Our target is the TcdB toxin N-terminal helical domain-containing protein from Escherichia coli.

Target sequence: MSPKDKKLIKILKDEIRTYISLPEKNSRKGIESLKNQASILEKLRADVSPVVQDNISEIISSLHSEYKSLKVEIDKKFM

Starting minibinder: MDEKEEVKKIIKKLKKMLKKAEKNPSDEELKEIGELFLKIPDELAGEEYLEVLLAFPKFIIKFHRKQRN

Every structure and every effect on binding described here comes from computation, not from a laboratory measurement.

We begin with P41Q/F63Y. The binder's loop residue P41 grazes the target's K13, and F63, in its third helix, rests against the target's K25. This variant shows poorer predicted binding than the start, which remains the current lead. Q41 moves against K13 and Y63 stays beside K25, but the binder's D27 loses its salt bridge to that lysine. We cannot tell which replacement is responsible.

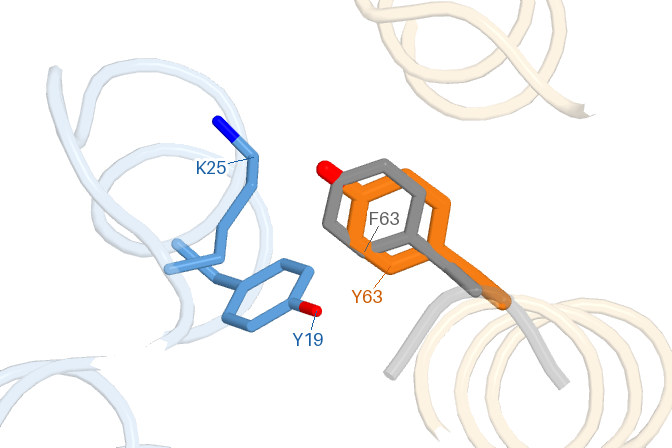
F63Y near target Y19 and K25, with the old side chain gray, the new one orange and target residues blue. Throughout, dashed lines are the polar contacts of just the one model drawn; only those that persist from model to model count as bonds in the text.

Now take D27Y/E35V/L54I. In the second helix, D27 pairs with the target's K25 and E35 skims its I20; in the third, L54 meets its I56 and I59. As long as these replacements are included, the binder is expected to underperform the current lead. Y27 trades the salt bridge for hydrogen bonds to the target's backbone, V35 stays marginal, and I54 shifts from target I56 toward L41 and V52. The new contacts may not repay those given up.

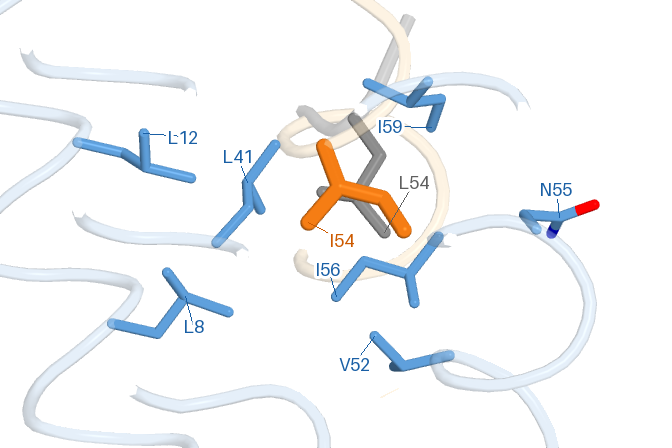
L54I among target L41, V52, I56 and I59.

K58R/I61V/F63Y alters the third helix, where K58 touches the target's I59, I61 its S62, L63 and E66, and F63 its K25. According to the prediction, this makes the binder better at holding the target, and it becomes the current lead. R58 adds a salt bridge to target E58, a plausible source of the gain, while V61 and Y63 keep the old partners. The binder's D27 again loses its salt bridge, so that pairing appears dispensable.

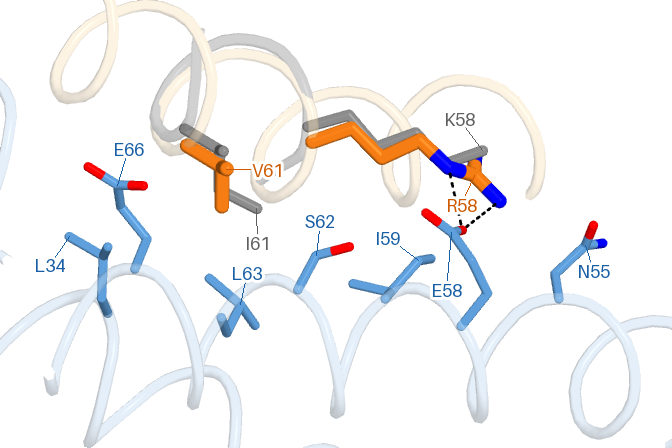
I61V and K58R with target E58, I59, S62, L63 and E66.

Consider P57L/H64Q. In the same helix, P57 lies against the target's I59 and L63, while H64 hydrogen-bonds to its Y19 and touches K25 and L70. Next to the current lead, this variant is predicted to bind better, and we carry it forward. L57 reaches a greasy patch formed by target L12, I16, L41 and I59, and Q64 hydrogen-bonds to both Y19 and N26. Leucine also suits a helix better than proline does, so either replacement could be helping.

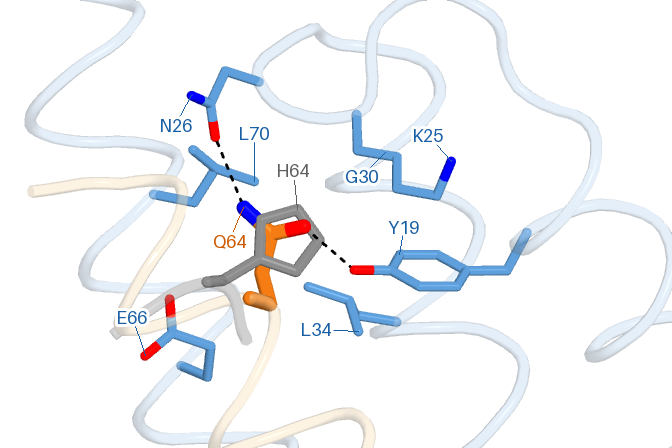
H64Q with target Y19, K25, N26, L34 and E66.

Next comes L36I/D42E/L53A. L36 has no lasting partner on the target, the loop's D42 forms a salt bridge with target K13, and third-helix L53 covers target I9 and L12. The computed verdict against the current lead is far worse. I36 stays out of contact and E42 keeps the bridge, but A53 only brushes target L12 and I16. Shrinking that leucine probably leaves hydrophobic surface uncovered.

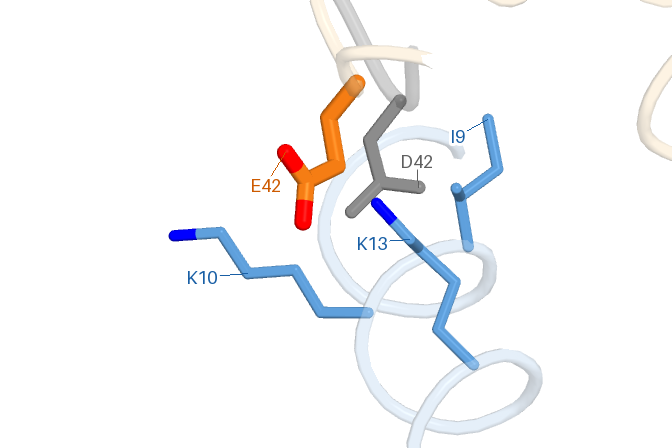
D42E with target I9, K10 and K13.

L53R/R65G replaces the same leucine, over target I9 and L12, along with R65, which pairs with target E66. These replacements reduce predicted affinity. R53 finds hydrogen bonds to the target's Q37 and L12 backbone but leaves I9, and G65 offers E66 only a backbone hydrogen bond. A charge in greasy surroundings and a flexible glycine in a helix could each be costly.

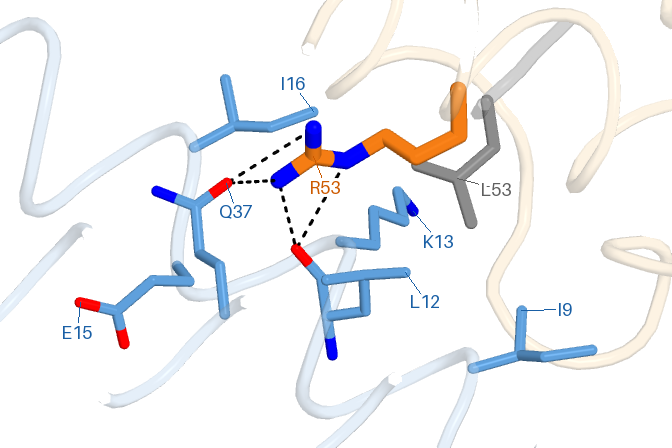
L53R with target I9, L12, I16 and Q37.

In L57F/R68K, we change the leucine that meets target L12, I16, L41 and I59, and the arginine that pairs with target E66 and lies along S69, L70 and E73. This variant shows much poorer predicted binding. F57 keeps L12 and I16 but loses L41 and I59, and K68 gives up the salt bridge and most of its contact. The rigid ring may fit the patch badly, and lysine may lack the reach of arginine.

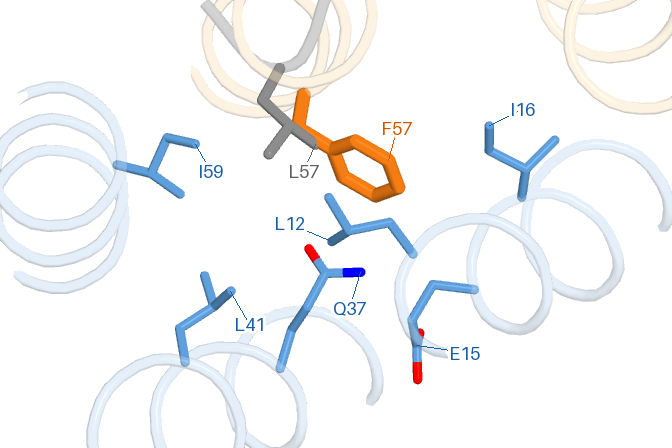
L57F with target L12, E15, I16, L41 and I59.

D42E/R65K involves two charged positions: D42 touches the target's K10 and pairs with K13, and R65 pairs with its E66. With both replacements included, the binder is expected to outbind the current lead, so it takes that role. E42 keeps the same partners, K65 nearly lets go of E66, and the binder's R58 gains a hydrogen bond to target N55. These contacts hardly explain the gain, but they suggest D42E was not the main problem when it accompanied L53A.

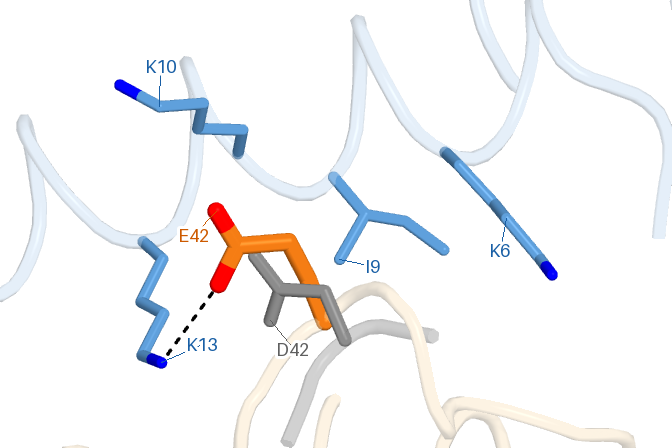
D42E with target K6, I9, K10 and K13.

Now for F37L/E47D. F37, in the second helix, grazes the target's K13 and I16, while E47, in the third, makes no lasting contact. According to the prediction, the pair improves the binder's hold, giving us a new current lead. L37 sits clear of the target and D47 only brushes its M1. The benefit may be indirect, since the binder's L38 now meets target I16 and its L57 regains target L12.

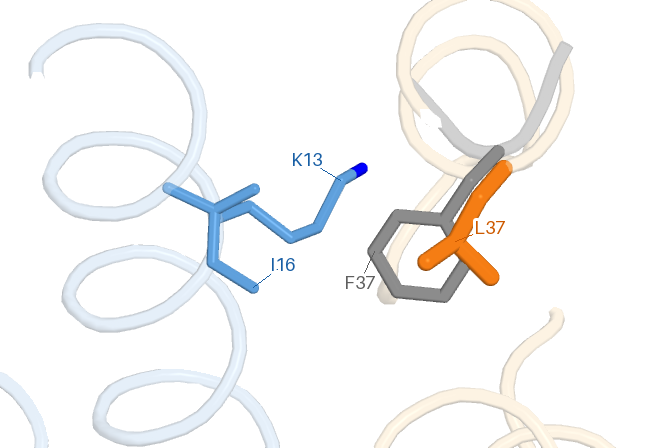
F37L near target K13 and I16.

L36I/Q64H changes L36, still away from the target, and Q64, which hydrogen-bonds to target Y19 and N26. Next to the current lead, this variant is predicted to bind worse. I36 remains uninvolved, while H64 keeps both hydrogen bonds and adds contact with target K25 and L34. Nothing local explains the decline, although the binder's I60 slips off target I16.

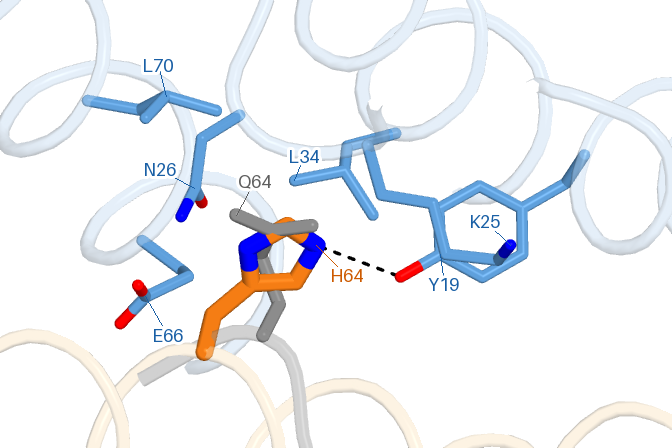
Q64H with target Y19, K25, N26, L34 and E66.

We turn to L30G/R58L/Y63W. Second-helix L30 leans on the target's I20 and K25, R58 bonds with its N55 and E58, and Y63 lies against its Y19 and K25. In the computed comparison, the variant falls far behind the current lead. G30 has almost no contact, L58 retains only target I59, and W63 shifts from K25 to E24. Losing both a hydrophobic side chain and the arginine's polar bonds is a likely explanation.

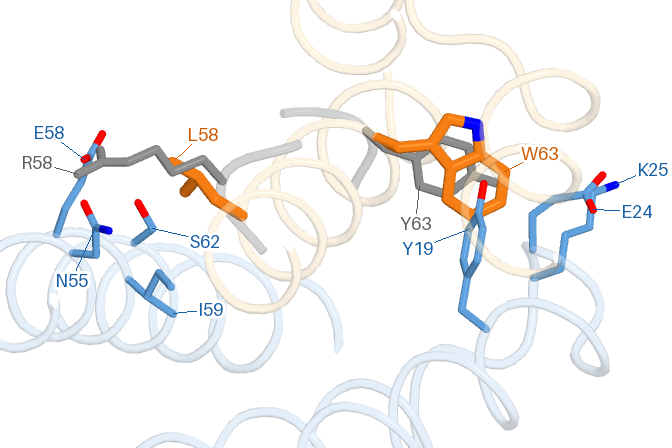
R58L and Y63W with target Y19, E24, K25, N55, E58 and I59.

L57M/Q64R revisits L57, in the target's patch around L12 and L41, and Q64, bonded to its Y19 and N26. These replacements sharply reduce predicted affinity. M57 touches only target E15 and I59, and R64 exchanges both hydrogen bonds for a salt bridge to target E66. As with phenylalanine, being hydrophobic does not seem enough at position 57, and the new charge pair does not rescue the variant.

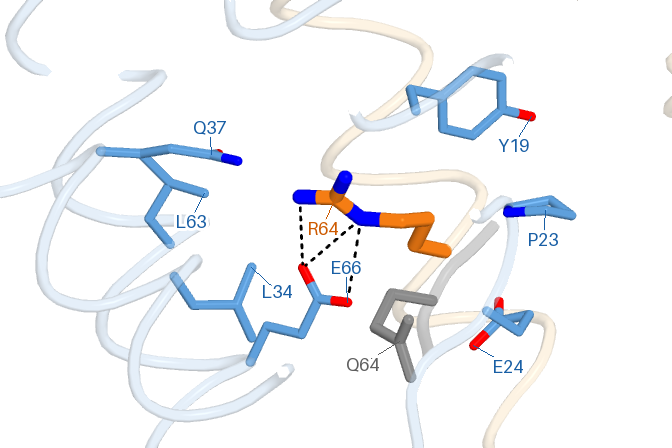
Q64R with target Y19, L34 and E66.

With L30Y/I60V, we alter L30, against the target's I20 and K25, and third-helix I60, against its I16 and Y19. The variant shows much poorer predicted binding. Y30 keeps its partners, but the shorter V60 loses I16, and the binder's L53 and L57 both lose target L12. The hydrophobic center seems to loosen, whether from the smaller valine or the bulkier tyrosine.

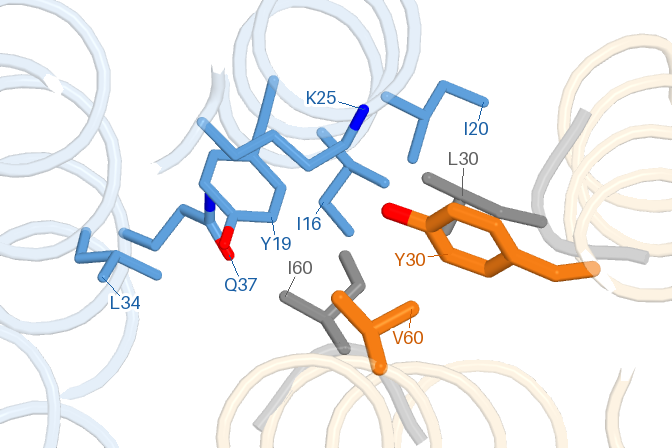
L30Y and I60V with target I16, Y19, I20 and K25.

Then there is A45H/L54I/R58K. The loop's A45 skims target M1 and K6, L54 meets target I56 and I59, and R58 bonds with target N55 and E58. As long as these replacements are included, the binder is expected to trail the current lead by a wide margin. H45 gains a hydrogen bond to target K13, but the binder's E42 loses its bridge there. I54 drops I59, and K58 makes neither polar bond, which suggests that positive charge alone cannot stand in for arginine.

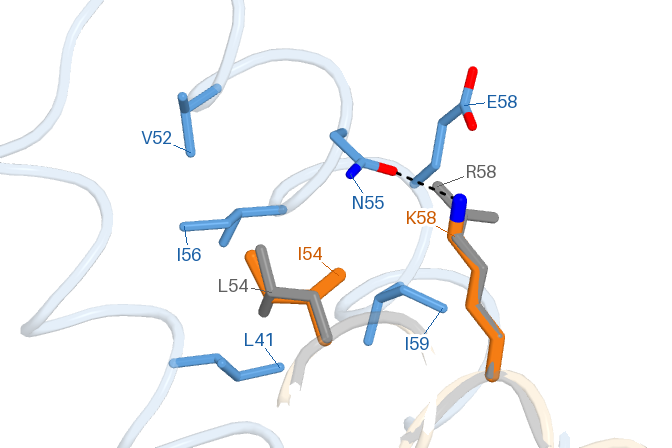
L54I and R58K with target N55, I56, E58 and I59.

L54N/V61P again changes the leucine over target I56 and I59, together with V61, which touches target S62 and L63. According to the prediction, this makes the binder worse at holding the target. N54 loses I56, while P61 keeps the valine's partners and adds E66. Asparagine probably suits the nonpolar surface poorly, and proline may strain the helix.

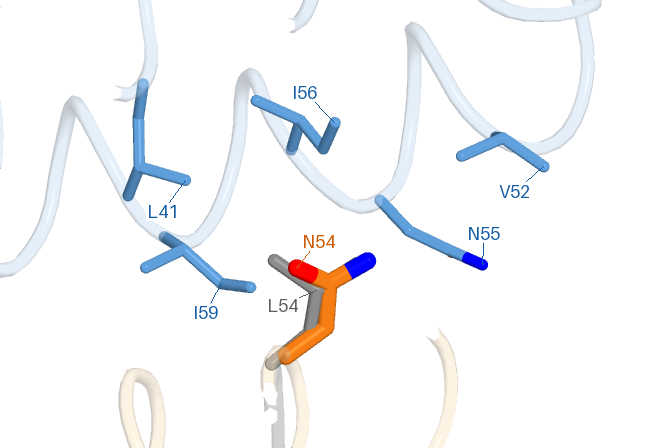
L54N with target V52, N55, I56 and I59.

F56N/Y63L replaces two third-helix aromatics: F56 covers the target's I16 and I20, and Y63 its Y19 and K25. Next to the current lead, the modelled binding is worse. N56 scarcely reaches I16, and L63 has no lasting contact. The rings probably supply a reach and breadth that these smaller side chains lack.

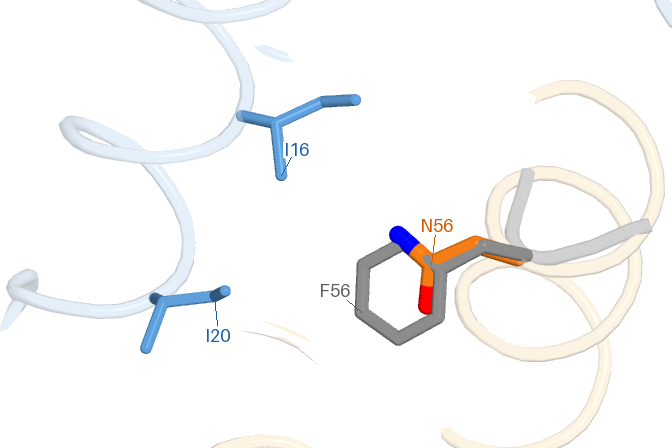
F56N with target I16 and I20.

Now consider L38G/Q64D. Second-helix L38 lies across target K13, I16 and R17, with a backbone hydrogen bond to K13, and Q64 bonds with target Y19 and N26. The computation places this variant far below the current lead. G38 retains only glancing contact, and D64 keeps Y19 but loses N26 and brings a negative charge close to target E66. Lost packing and charge repulsion may both contribute.

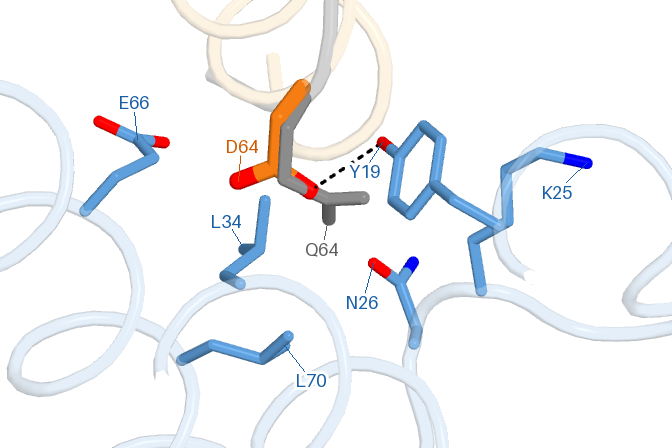
Q64D with target Y19, N26 and E66.

In L30N/F56I, both original residues touch the target's I20, with L30 also meeting its K25 and F56 its I16. These replacements greatly reduce predicted affinity. The binder's N30 just brushes I20, its new isoleucine just brushes I16, and its L38 loses target K13 and I16. Uncovering I20 from both sides may unsettle the neighboring contacts.

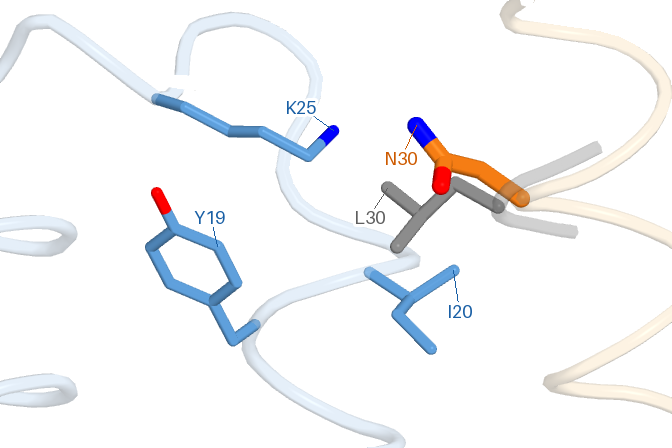
L30N with target Y19, I20 and K25.

E3D/Y49F/Q64H spans the binder. First-helix E3 has no lasting target contact, third-helix Y49 grazes target I9 and K13, and Q64 bonds with target Y19 and N26. The variant shows poorer predicted binding. D3 and F49 change little, and H64 again keeps the hydrogen bonds while the binder's I60 again loses target I16. That repetition hints that histidine disturbs the neighboring fit, though it is never tested alone.

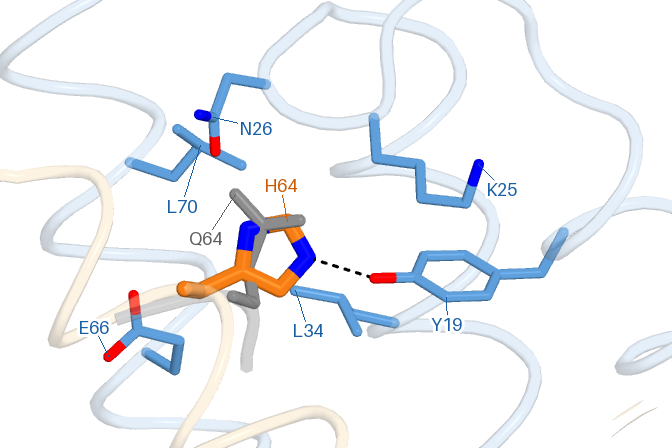
Q64H with target Y19, K25, N26, L34 and E66.

The best design overall therefore combines K58R/I61V/F63Y, P57L/H64Q, D42E/R65K and F37L/E47D. It is predicted to bind far better than the start, with a confidently modelled interface.

Final sequence: MDEKEEVKKIIKKLKKMLKKAEKNPSDEELKEIGELLLKIPEELAGDEYLEVLLAFLRFIVKYQKKQRN

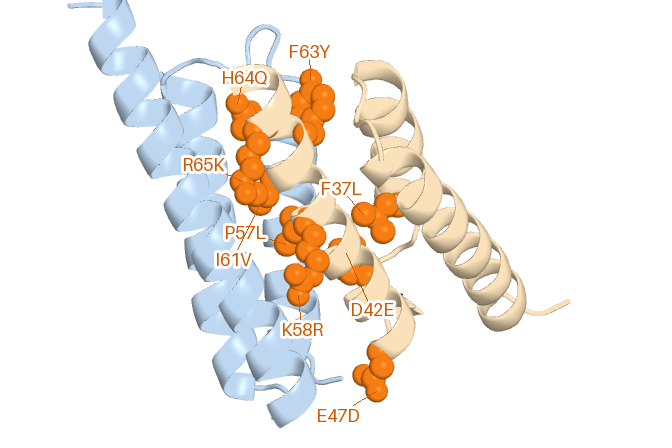
The whole final complex, with the target pale blue, the binder pale orange and side chains that differ from the start as orange spheres.

So what does this target want? Because the replacements came in groups, individual preferences are inferences. The predictions favor a closely fitted hydrophobic center on the binder's third helix: leucines at 53, 54 and 57, phenylalanine at 56 and isoleucine at 60, covering the target's I9, L12, I16, Y19, I20, L41, I56 and I59. Leucines at binder positions 30 and 38 extend that surface, as do valine at 61 and tyrosine at 63.

Around this center, the predictions favor specific polar partners: glutamate at binder position 42 for target K13, arginine at 58 for N55 and E58, glutamine at 64 for Y19 and N26, and arginine at 68 for E66. They disfavor shrinking the central side chains or making them polar, swapping leucine 57 for phenylalanine or methionine, trading those two arginines for lysine, placing an acid beside target E66, and putting glycine or proline into the contacting helices.